Designing a minibinder for a bacterial Dam-replacing protein HTH domain-containing protein

Target sequence: MIDLHFNQNLATGYHSGSQISRVLTEDWMERNMFCPVCGAPVLGHYEANKPVADFFCEDCKSDFELKSKKSKTSTLGHKIADGAYGTMIERITSLRNPHLFVMTYANWTVNNLLIIPKFFFVPGIIEKRKPLADTARRAGWTGCNIEIGNIPESGKIFIVKDSCQEDKSKVVDLYQRTLSLQTTKIESRGWLLDVLKCVERIPGDEFILDEVYAFADELQRKHPGNNFIHDKIRQQLQYLRDKGFVQFTSRGHYKKIK

Starting binder: MFVSVSYNFEDDMLRLVFWFSDEDGEELFAIEVIIYYENGKLYVDVNDLDGELDIDEDLEEEVKEFYKEHDDIEELIEFIEELLEQ

The predicted pose of the binder on its target:
Amino acid sequence: MIDLHFNQNLATGYHSGSQISRVLTEDWMERNMFCPVCGAPVLGHYEANKPVADFFCEDCKSDFELKSKKSKTSTLGHKIADGAYGTMIERITSLRNPHLFVMTYANWTVNNLLIIPKFFFVPGIIEKRKPLADTARRAGWTGCNIEIGNIPESGKIFIVKDSCQEDKSKVVDLYQRTLSLQTTKIESRGWLLDVLKCVERIPGDEFILDEVYAFADELQRKHPGNNFIHDKIRQQLQYLRDKGFVQFTSRGHYKKIK
Amino acid sequence: MFVSVSYNFEDDMLRLVFWFSDEDGEELFAIEVIIYYENGKLYVDVNDLDGELDIDEDLEEEVKEFYKEHDDIEELIEFIEELLEQ
Repeated sequence: MIDLHFNQNLATGYHSGSQISRVLTEDWMERNMFCPVCGAPVLGHYEANKPVADFFCEDCKSDFELKSKKSKTSTLGHKIADGAYGTMIERITSLRNPHLFVMTYANWTVNNLLIIPKFFFVPGIIEKRKPLADTARRAGWTGCNIEIGNIPESGKIFIVKDSCQEDKSKVVDLYQRTLSLQTTKIESRGWLLDVLKCVERIPGDEFILDEVYAFADELQRKHPGNNFIHDKIRQQLQYLRDKGFVQFTSRGHYKKIK
Repeated sequence: MFVSVSYNFEDDMLRLVFWFSDEDGEELFAIEVIIYYENGKLYVDVNDLDGELDIDEDLEEEVKEFYKEHDDIEELIEFIEELLEQ
């Protein structure tokens, strides 16, 4: 069983709260985390002066960022704070975009840890914030939040959930099921993921086409340039089948692949 | 009411977002606090992310004065939560 507690002794010698939290969370990851991509038993840790990522896997060469959220409840929430909007948009379109670890913690103890494969990051889940006012010292600076509540559940792969460790082989298997998304261009991936999220919101393992059409107005608002929403939904369902997320059982009838 | 805090350090800025939610986990509102040094001087900006609160200069100055003395993120979070409850 993994010890979920931070090593609080590492806080000695650091005087900035942001540095202390970073040191504690990154130390915990370095001591405890395997590669969720390939199953390698340890992750490497980049030096703080290297702007590539936080962690890497020597075996499969994957890169990972860590974002942490302090929460008095064990809830993941719907959003995570990030930095500059423009930088984030450039990053998610780059070939070297890292995967994202999300940690929630309280009382110096991990509550949740999940991996979000980089394939789930599209501009549609990056919430652009209001620029700082003209009177601010850094007027015009524009932050962003990651809308993790809008990411499909298949893209939120828990490693620690509600203080309970998940099986390593299950984590790696769940990651591997997302690999088919890699071949979809980022411009098209937003549509695919939005329909996938809609499908996941339908109760049960089976569903019919009209249940997906119930989301048409919501999808239109997210994609206002499309005047043929029902046709687009059918197209996306075919792509989801091809990528291994749904199965066609008969005309207009589908089953979710778990 | 429950609170969670997401933070990010980037571009020499510490950005804290306080998410306030009800018992069902529905987000009610959020407060952003941005803290940074420039030329050795400390700056604090406090914003309502939904744009409904009227954040005054006294709140920013109280956070700034607290951070000068208490740069522990856990203490800062508790202090800001107390200010926002008023």

Every structure and binding effect described here is predicted by computer, not measured.

1. Q: In the starting binder, our current lead, Asn8 hydrogen-bonds to target Lys67 and touches target Asp82, while Met13 rests on target Arg138 and Trp141. Any binding penalty from N8K/M13D? A: Yes, a large predicted one, with no reliable bound structure. Aspartate may be a poor substitute for greasy methionine against tryptophan, but either mutation could be responsible.

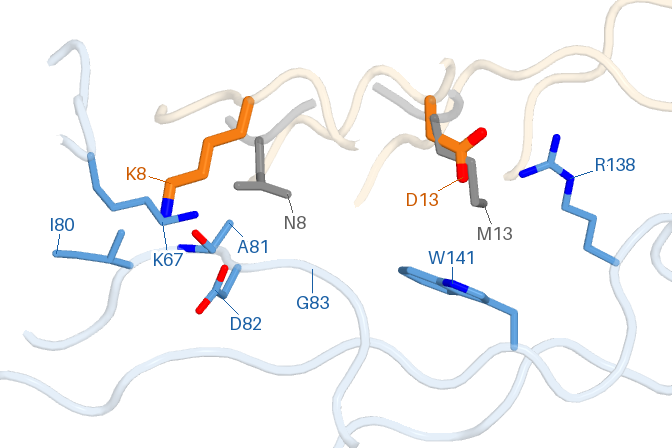
N8K/M13D overlaid on the earlier pose near target Lys67, Asp82, Arg138 and Trp141, with old side chains gray, new ones orange and target residues blue. Here and below, any dashes link polar atoms that lie close in one sampled model; the text counts only contacts that most of the models share.

2. Q: Binder Asp12 grazes target Arg138, Glu38 pairs with target Arg137 and Arg138, Asp71 meets target Ser16 and Gly17, and Glu81 has no steady partner. Would D12F/E38P/D71E/E81D beat the current lead? A: Probably not; it is predicted to fall far short, and the model cannot place it confidently. Proline removes a charge and may disrupt the binder's third strand, though it is not tested alone.

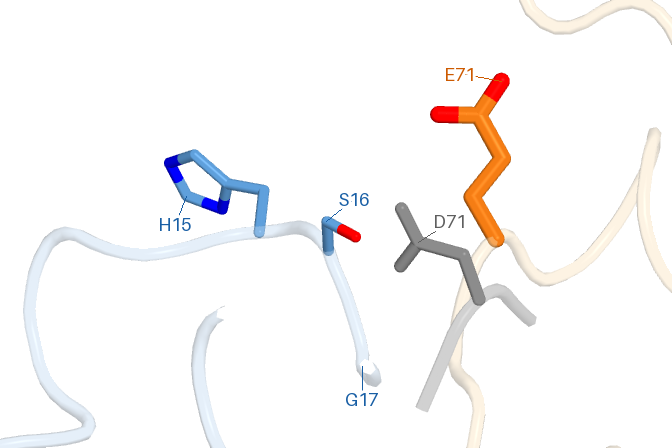
D71E overlaid on the earlier pose near target His15, Ser16 and Gly17.

3. Q: Binder Ser4 touches target Ser71, Asn8 bonds to target Lys67, and Asp12 and Asn39 skim target Arg138 and Arg137, respectively. Would S4A/N8V/D12G/N39D bind better or worse? A: Better, by prediction, and it becomes the current lead. Ala4 adds target Lys69, Val8 gives up the hydrogen bond but still touches target Asp82, and Gly12 has no lasting contact. Asp39 forms a salt bridge with target Arg137. That charge pairing and valine's preference for strands may both help.

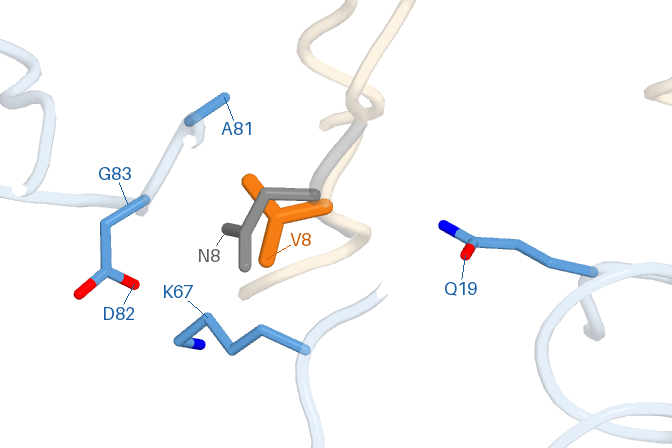
N8V near target Lys67, Ala81, Asp82 and Gly83.

4. Q: Binder Arg15 bonds to target Asp82, Cys144 and Asn145 but sits near the positive target Arg129. Binder Tyr36 lies on target Arg137 and Arg138, Asp45 grazes target Leu132 and Ala136, and Glu74 engages target Lys70, Tyr105 and Trp108. Does R15Q/Y36M/D45E/E74I increase binding, decrease it or leave it unchanged? A: Predicted binding decreases, so the lead stays. Gln15 bonds to target Arg129 and Glu45 to target Arg137, but Ile74 loses contact and Met36 lacks tyrosine's hydrogen bond to the target Arg138 backbone. The losses may outweigh the gains.

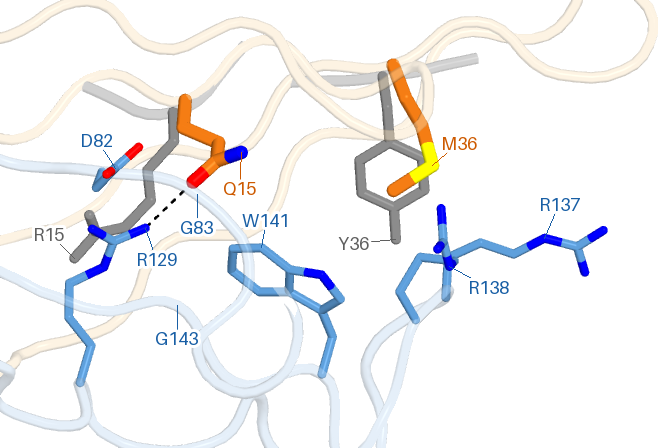
R15Q/Y36M near target Asp82, Arg129, Arg137, Arg138 and Trp141.

5. Q: Binder Glu10 sits by target Asp82 and Gly83, Glu38 pairs with target Arg138, Glu81 pairs with target Lys72, and Glu78 has no steady partner. Would E10W/E38Y/E78Y/E81Y lose grip? A: Yes, its predicted grip loosens greatly. Trp10 adds packing on target Ala84 and Trp141, but the salt bridges from binder positions 38, 39 and 81 vanish. Shedding four acids probably suits this positively charged surface poorly.

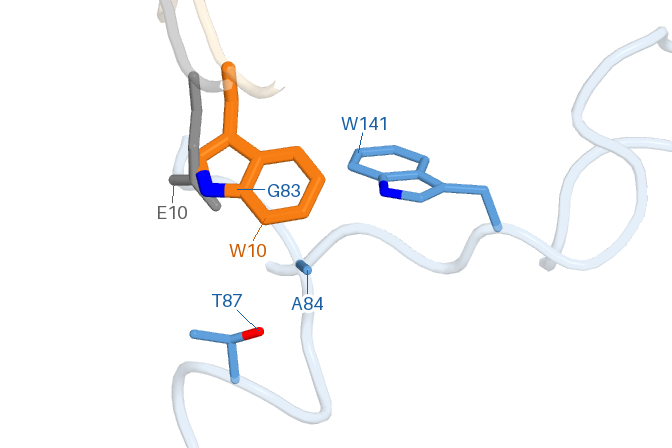
E10W near target Gly83, Ala84, Thr87 and Trp141.

6. Q: Binder Tyr7 hydrogen-bonds to target Ser21 and Tyr105, Trp19 lies against target Lys69, Lys79 and Asn145, Asp71 touches target His15, and Glu74 pairs with target Lys70. Any penalty from Y7V/W19F/D71S/E74D? A: Yes, a heavy predicted penalty, with no trustworthy complex. All four side chains shrink, perhaps sacrificing too much contact.

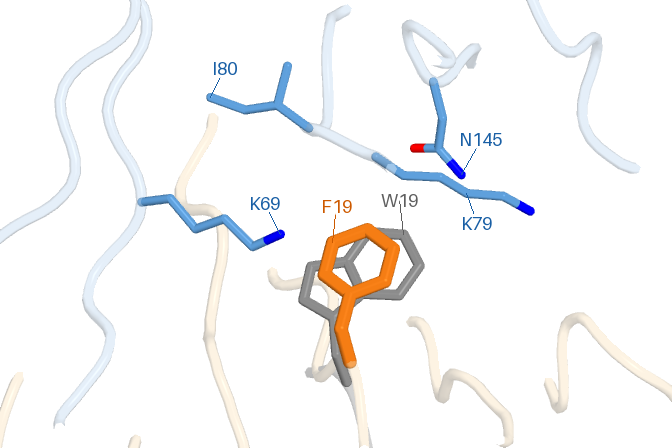
W19F near target Lys69, Lys79, Ile80 and Asn145.

7. Q: Binder Arg15 bonds to target Asp82, Cys144 and Asn145, and Glu74 to target Lys70 and Tyr105. Would R15I/E74I beat the current lead? A: Probably not; they are predicted to be about even, and the lead stays. The isoleucines keep only packing, on target Trp141 and Trp108 respectively, while binder Glu32 gains a salt bridge with target Arg129. Removing arginine's repulsion may offset the lost bonds. This also shifts suspicion in variant 4 toward mutations other than E74I.

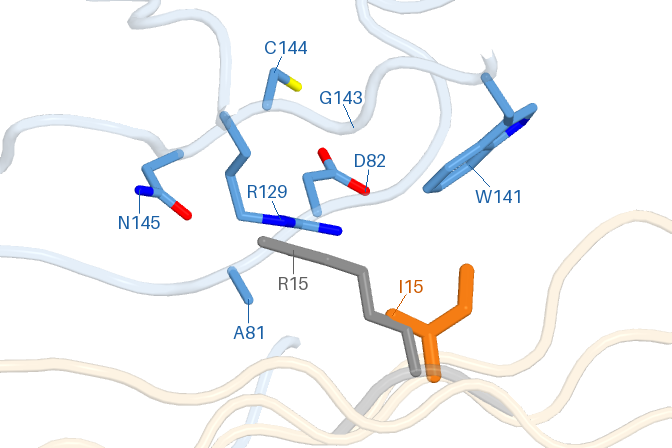
R15I near target Asp82, Arg129, Trp141 and Asn145.

8. Q: Binder Ala4 touches target Lys69 and Ser71, Glu27 skims target Lys79, Asp45 skims target Leu132 and Ala136, and Leu49 meets target Arg129. Would A4Y/E27A/D45V/L49G bind better or worse? A: Neither; the prediction is about the same, so it is not kept. Tyr4 bonds to the backbone of target His78 and Lys79, Ala27 loses contact, and Val45 remains marginal. Gly49 loses its packing but keeps a backbone bond to target Arg129. Gains and losses may cancel.

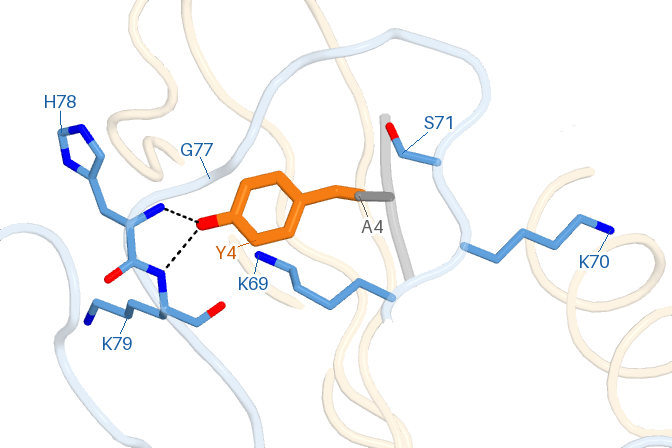
A4Y near target Lys69, Gly77, His78 and Lys79.

9. Q: Binder Ile73 brushes target Ser21, and Glu74 engages target Lys70, Tyr105 and Trp108. How should we classify the effect of I73L/E74D? A: Predicted binding is essentially unchanged, and so is the lead. Leu73 rests on target Gly17, and the shorter Asp74 retains only the salt bridge to target Lys70. Glutamate's extra reach seems dispensable.

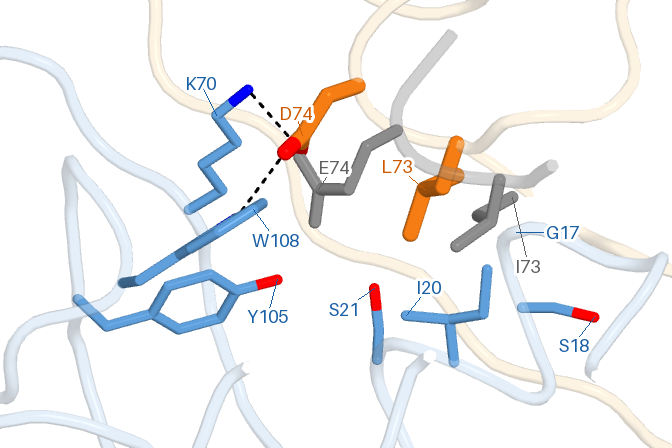
I73L/E74D near target Gly17, Ser21, Lys70, Tyr105 and Trp108.

10. Q: Binder Val3 grazes target Ser71 and Lys72, and Tyr7 bonds to target Ser21 and Tyr105. Would V3L/Y7V lose grip? A: Yes, the predicted loss is severe, and no dependable complex emerges. Both variants carrying Y7V behave this way, suggesting that tyrosine's ring and hydroxyl matter, although neither isolates the mutation.

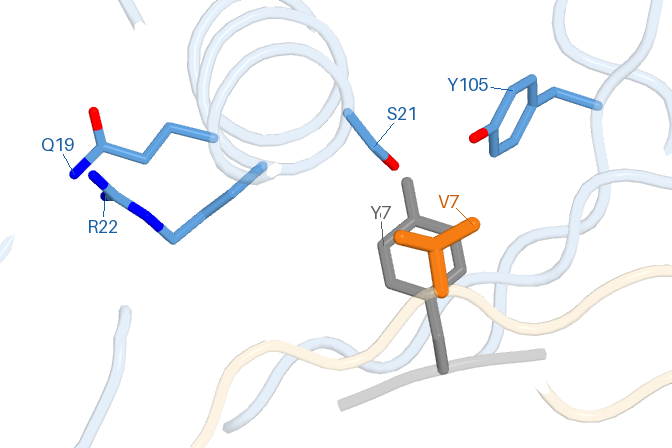
Y7V near target Gln19, Ser21, Arg22 and Tyr105.

11. Q: Binder Ser6 touches target Lys69 and bonds to the target Ala81 backbone, while Glu74 pairs with target Lys70. Any penalty from S6D/E74D? A: None; it brings a predicted bonus and becomes the current lead. Asp6 keeps the bond and adds packing on target Ala81. Asp74 now bonds to target Ser21, and binder Glu81 pairs with target Lys70. Since E74D appeared in the neutral variant 9, the new acid beside target Lys69 is the likelier contributor.

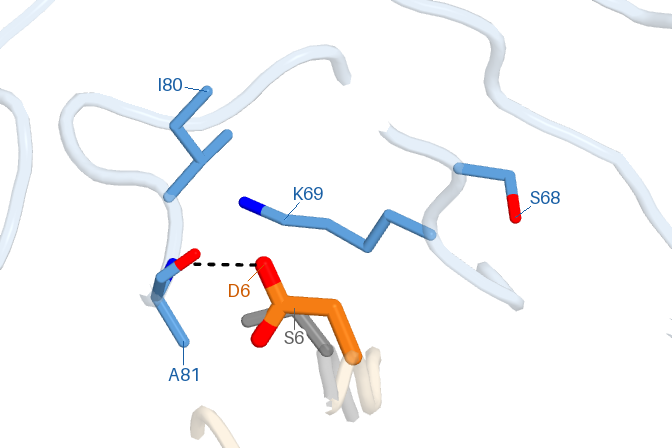
S6D near target Ser68, Lys69, Ile80 and Ala81.

12. Q: Binder Phe2, Ser21 and Asn47 have no steady partners, while Arg15 still makes its hydrogen bonds close to target Arg129. Would F2S/R15T/S21Y/N47Q beat the current lead? A: Most likely, yes; predicted binding improves, and it takes over. Tyr21 covers target Thr75 and Gly77, and Gln47 reaches the backbone of target Lys130 and Ala133. Ser2 and Thr15 make only glancing contacts, while binder Asp6 gains a salt bridge with target Lys69. Longer side chains at idle positions and reduced repulsion may share the credit.

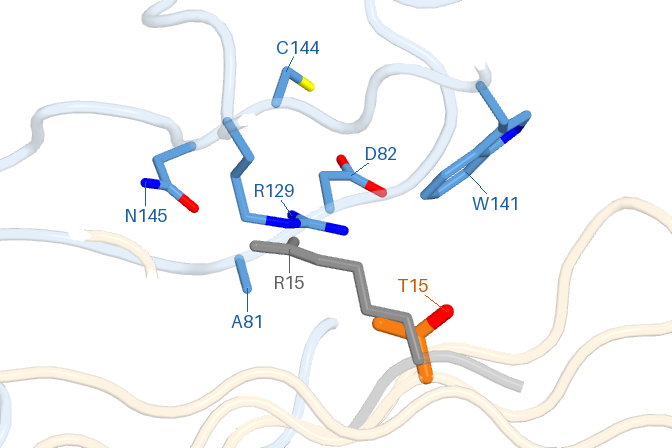
R15T near target Asp82, Arg129, Trp141 and Asn145.

13. Q: Binder Val3 and Ile77 both skim target Lys70, Met13 rests on target Arg138 and Trp141, and Tyr43 on target Arg137. Would V3D/M13F/Y43M/I77A bind better or worse? A: Worse, by prediction, so the lead holds. Asp3 gains a backbone bond with target Lys72 and Phe13 adds target Leu132, but Met43 and Ala77 lack steady contacts. Losing the ring against the arginine may matter, though the contacts do not settle it.

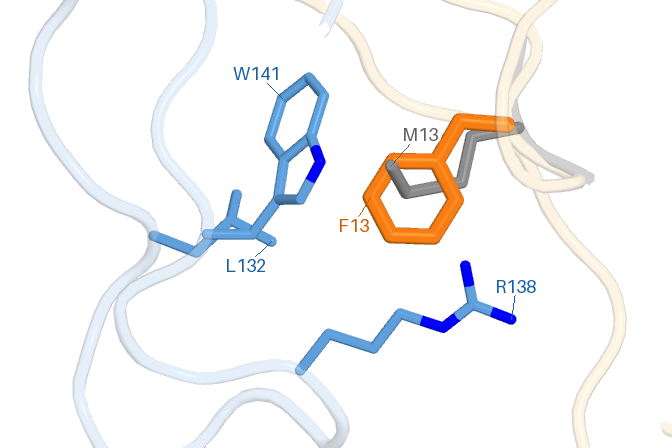
M13F near target Leu132, Arg138 and Trp141.

14. Q: Binder Val5 makes a backbone-to-backbone bond with target Lys70, and Asp6 engages target Lys69, Ile80 and Ala81. Does V5Q/D6Y increase binding, decrease it or leave it unchanged? A: Predicted binding decreases sharply. Gln5 loses contact, and Tyr6 packs on target Ile80 and Ala81 without a salt bridge or hydrogen bond. Binder Tyr7 also loses packing, suggesting that the first strand sits less snugly.

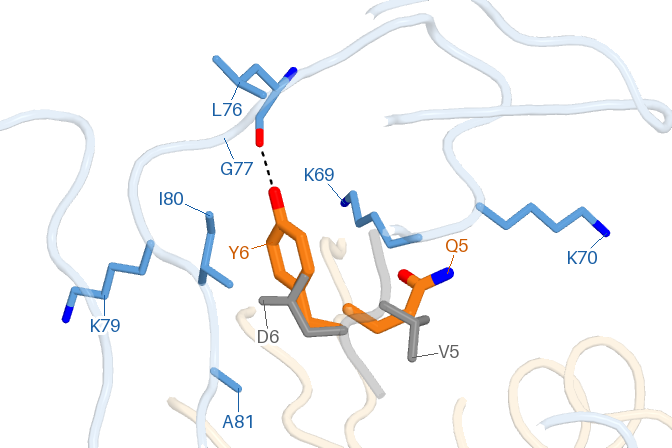
V5Q/D6Y near target Lys69, Lys70, Ile80 and Ala81.

15. Q: Binder Glu27 bonds to target His78, Glu32 pairs with target Arg129, and Tyr36 and Tyr43 lie against target Arg137. Would E27D/E32Y/Y36F/Y43R lose grip? A: Yes, its predicted grip weakens greatly. Asp27 still holds target His78, but Tyr32 trades the salt bridge for packing and a bond to target Asn145. Phe36 only skims target Arg138, and Arg43 shifts to target Ala136. Losing an acid and adding a base near the target's arginines is plausibly costly.

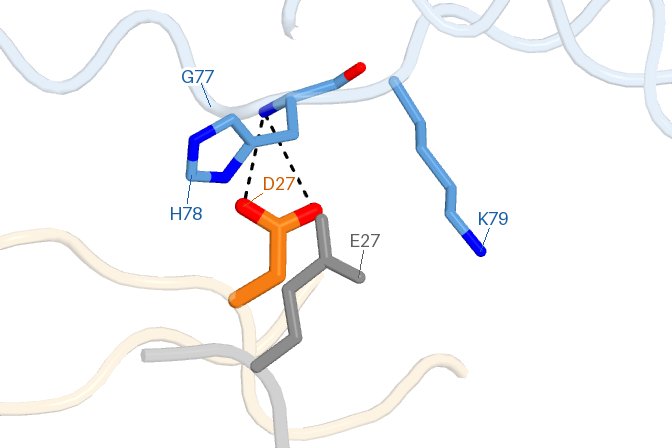
E27D near target Gly77, His78 and Lys79.

16. Q: Binder Val5 bonds to target Lys70, Val17 touches target Ala81 and Arg129, Tyr21 covers target Thr75 and Gly77, and Asp71 meets target Ser16 and Gly17. Any penalty from V5E/V17I/Y21F/D71N? A: Yes, a large predicted one. Ile17 keeps its partners and Phe21 loses target Thr75, while Glu5 and Asn71 both lose their backbone bonds. Those bonds may help position the binder.

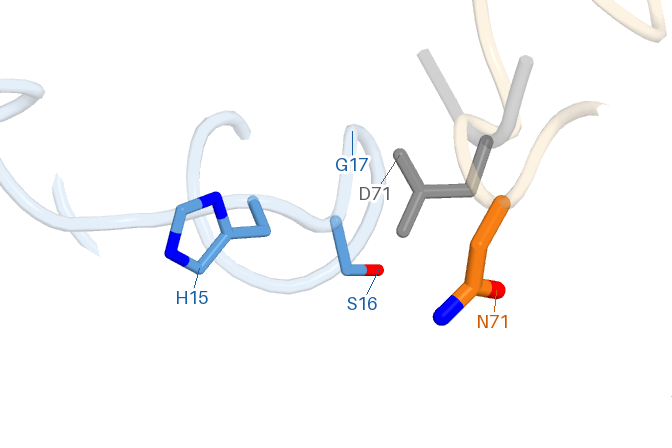
D71N near target His15, Ser16 and Gly17.

17. Q: Binder Val5 bonds to the target Lys70 backbone, and Glu27 to that of target His78. Would V5S/E27Q beat the current lead? A: Probably not; it is predicted to fall short. Ser5 keeps its bond, but Gln27 leaves target His78. As with both other polar replacements for Val5, binder Tyr7 loses packing on target Tyr105. Valine may steady this strand, though it is never changed alone.

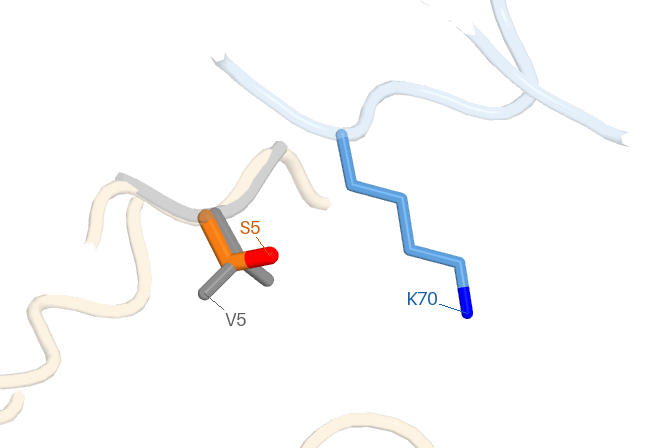
V5S beside target Lys70.

The best design is variant 12, which also carries the mutations of variants 3 and 11. It is predicted to bind far better than the starting binder, with a confidently modelled interface.

Final binder: MSVAVDYVFEDGMLTLVFWFYDEDGEELFAIEVIIYYEDGKLYVDVQDLDGELDIDEDLEEEVKEFYKEHDDIDELIEFIEELLEQ

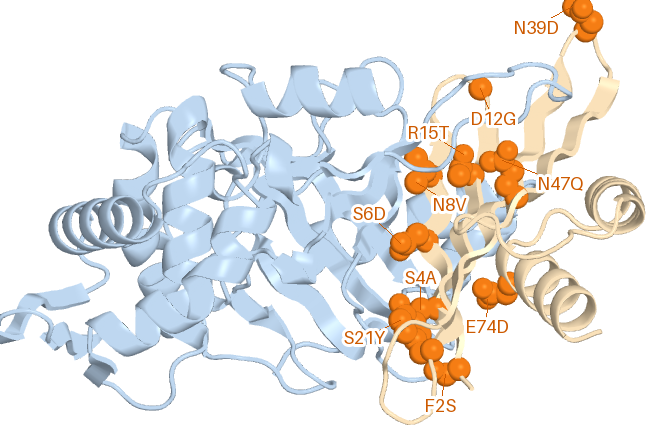
The whole final complex, with the target pale blue, the binder pale orange and side chains that differ from the start as orange spheres.

What does this target want? The predictions favor a first binder strand with valine at 5 pairing its backbone with target Lys70, aspartate at 6 beside target Lys69, and tyrosine at 7 against target Ser21 and Tyr105. They favor binder acids at 32, 38 and 39 facing target Arg129 and Arg137, with a small neutral residue acceptable at 15.

The modelled packing comes from binder Met13 and Ile34 on target Trp141, Tyr36 and Tyr43 on target Arg137, Trp19 on target Lys79, and Tyr21 on target Thr75 and Gly77. Binder Gln47 and Asp71 add bonds to the target backbone, while positions 4 and 74 appear tolerant.

Although mutations were always tested in groups, the predictions argue against polar residues at binder position 5, valine at 7, proline in the third strand, extra positive charge near the target's arginines, and wholesale replacement of acids with aromatics.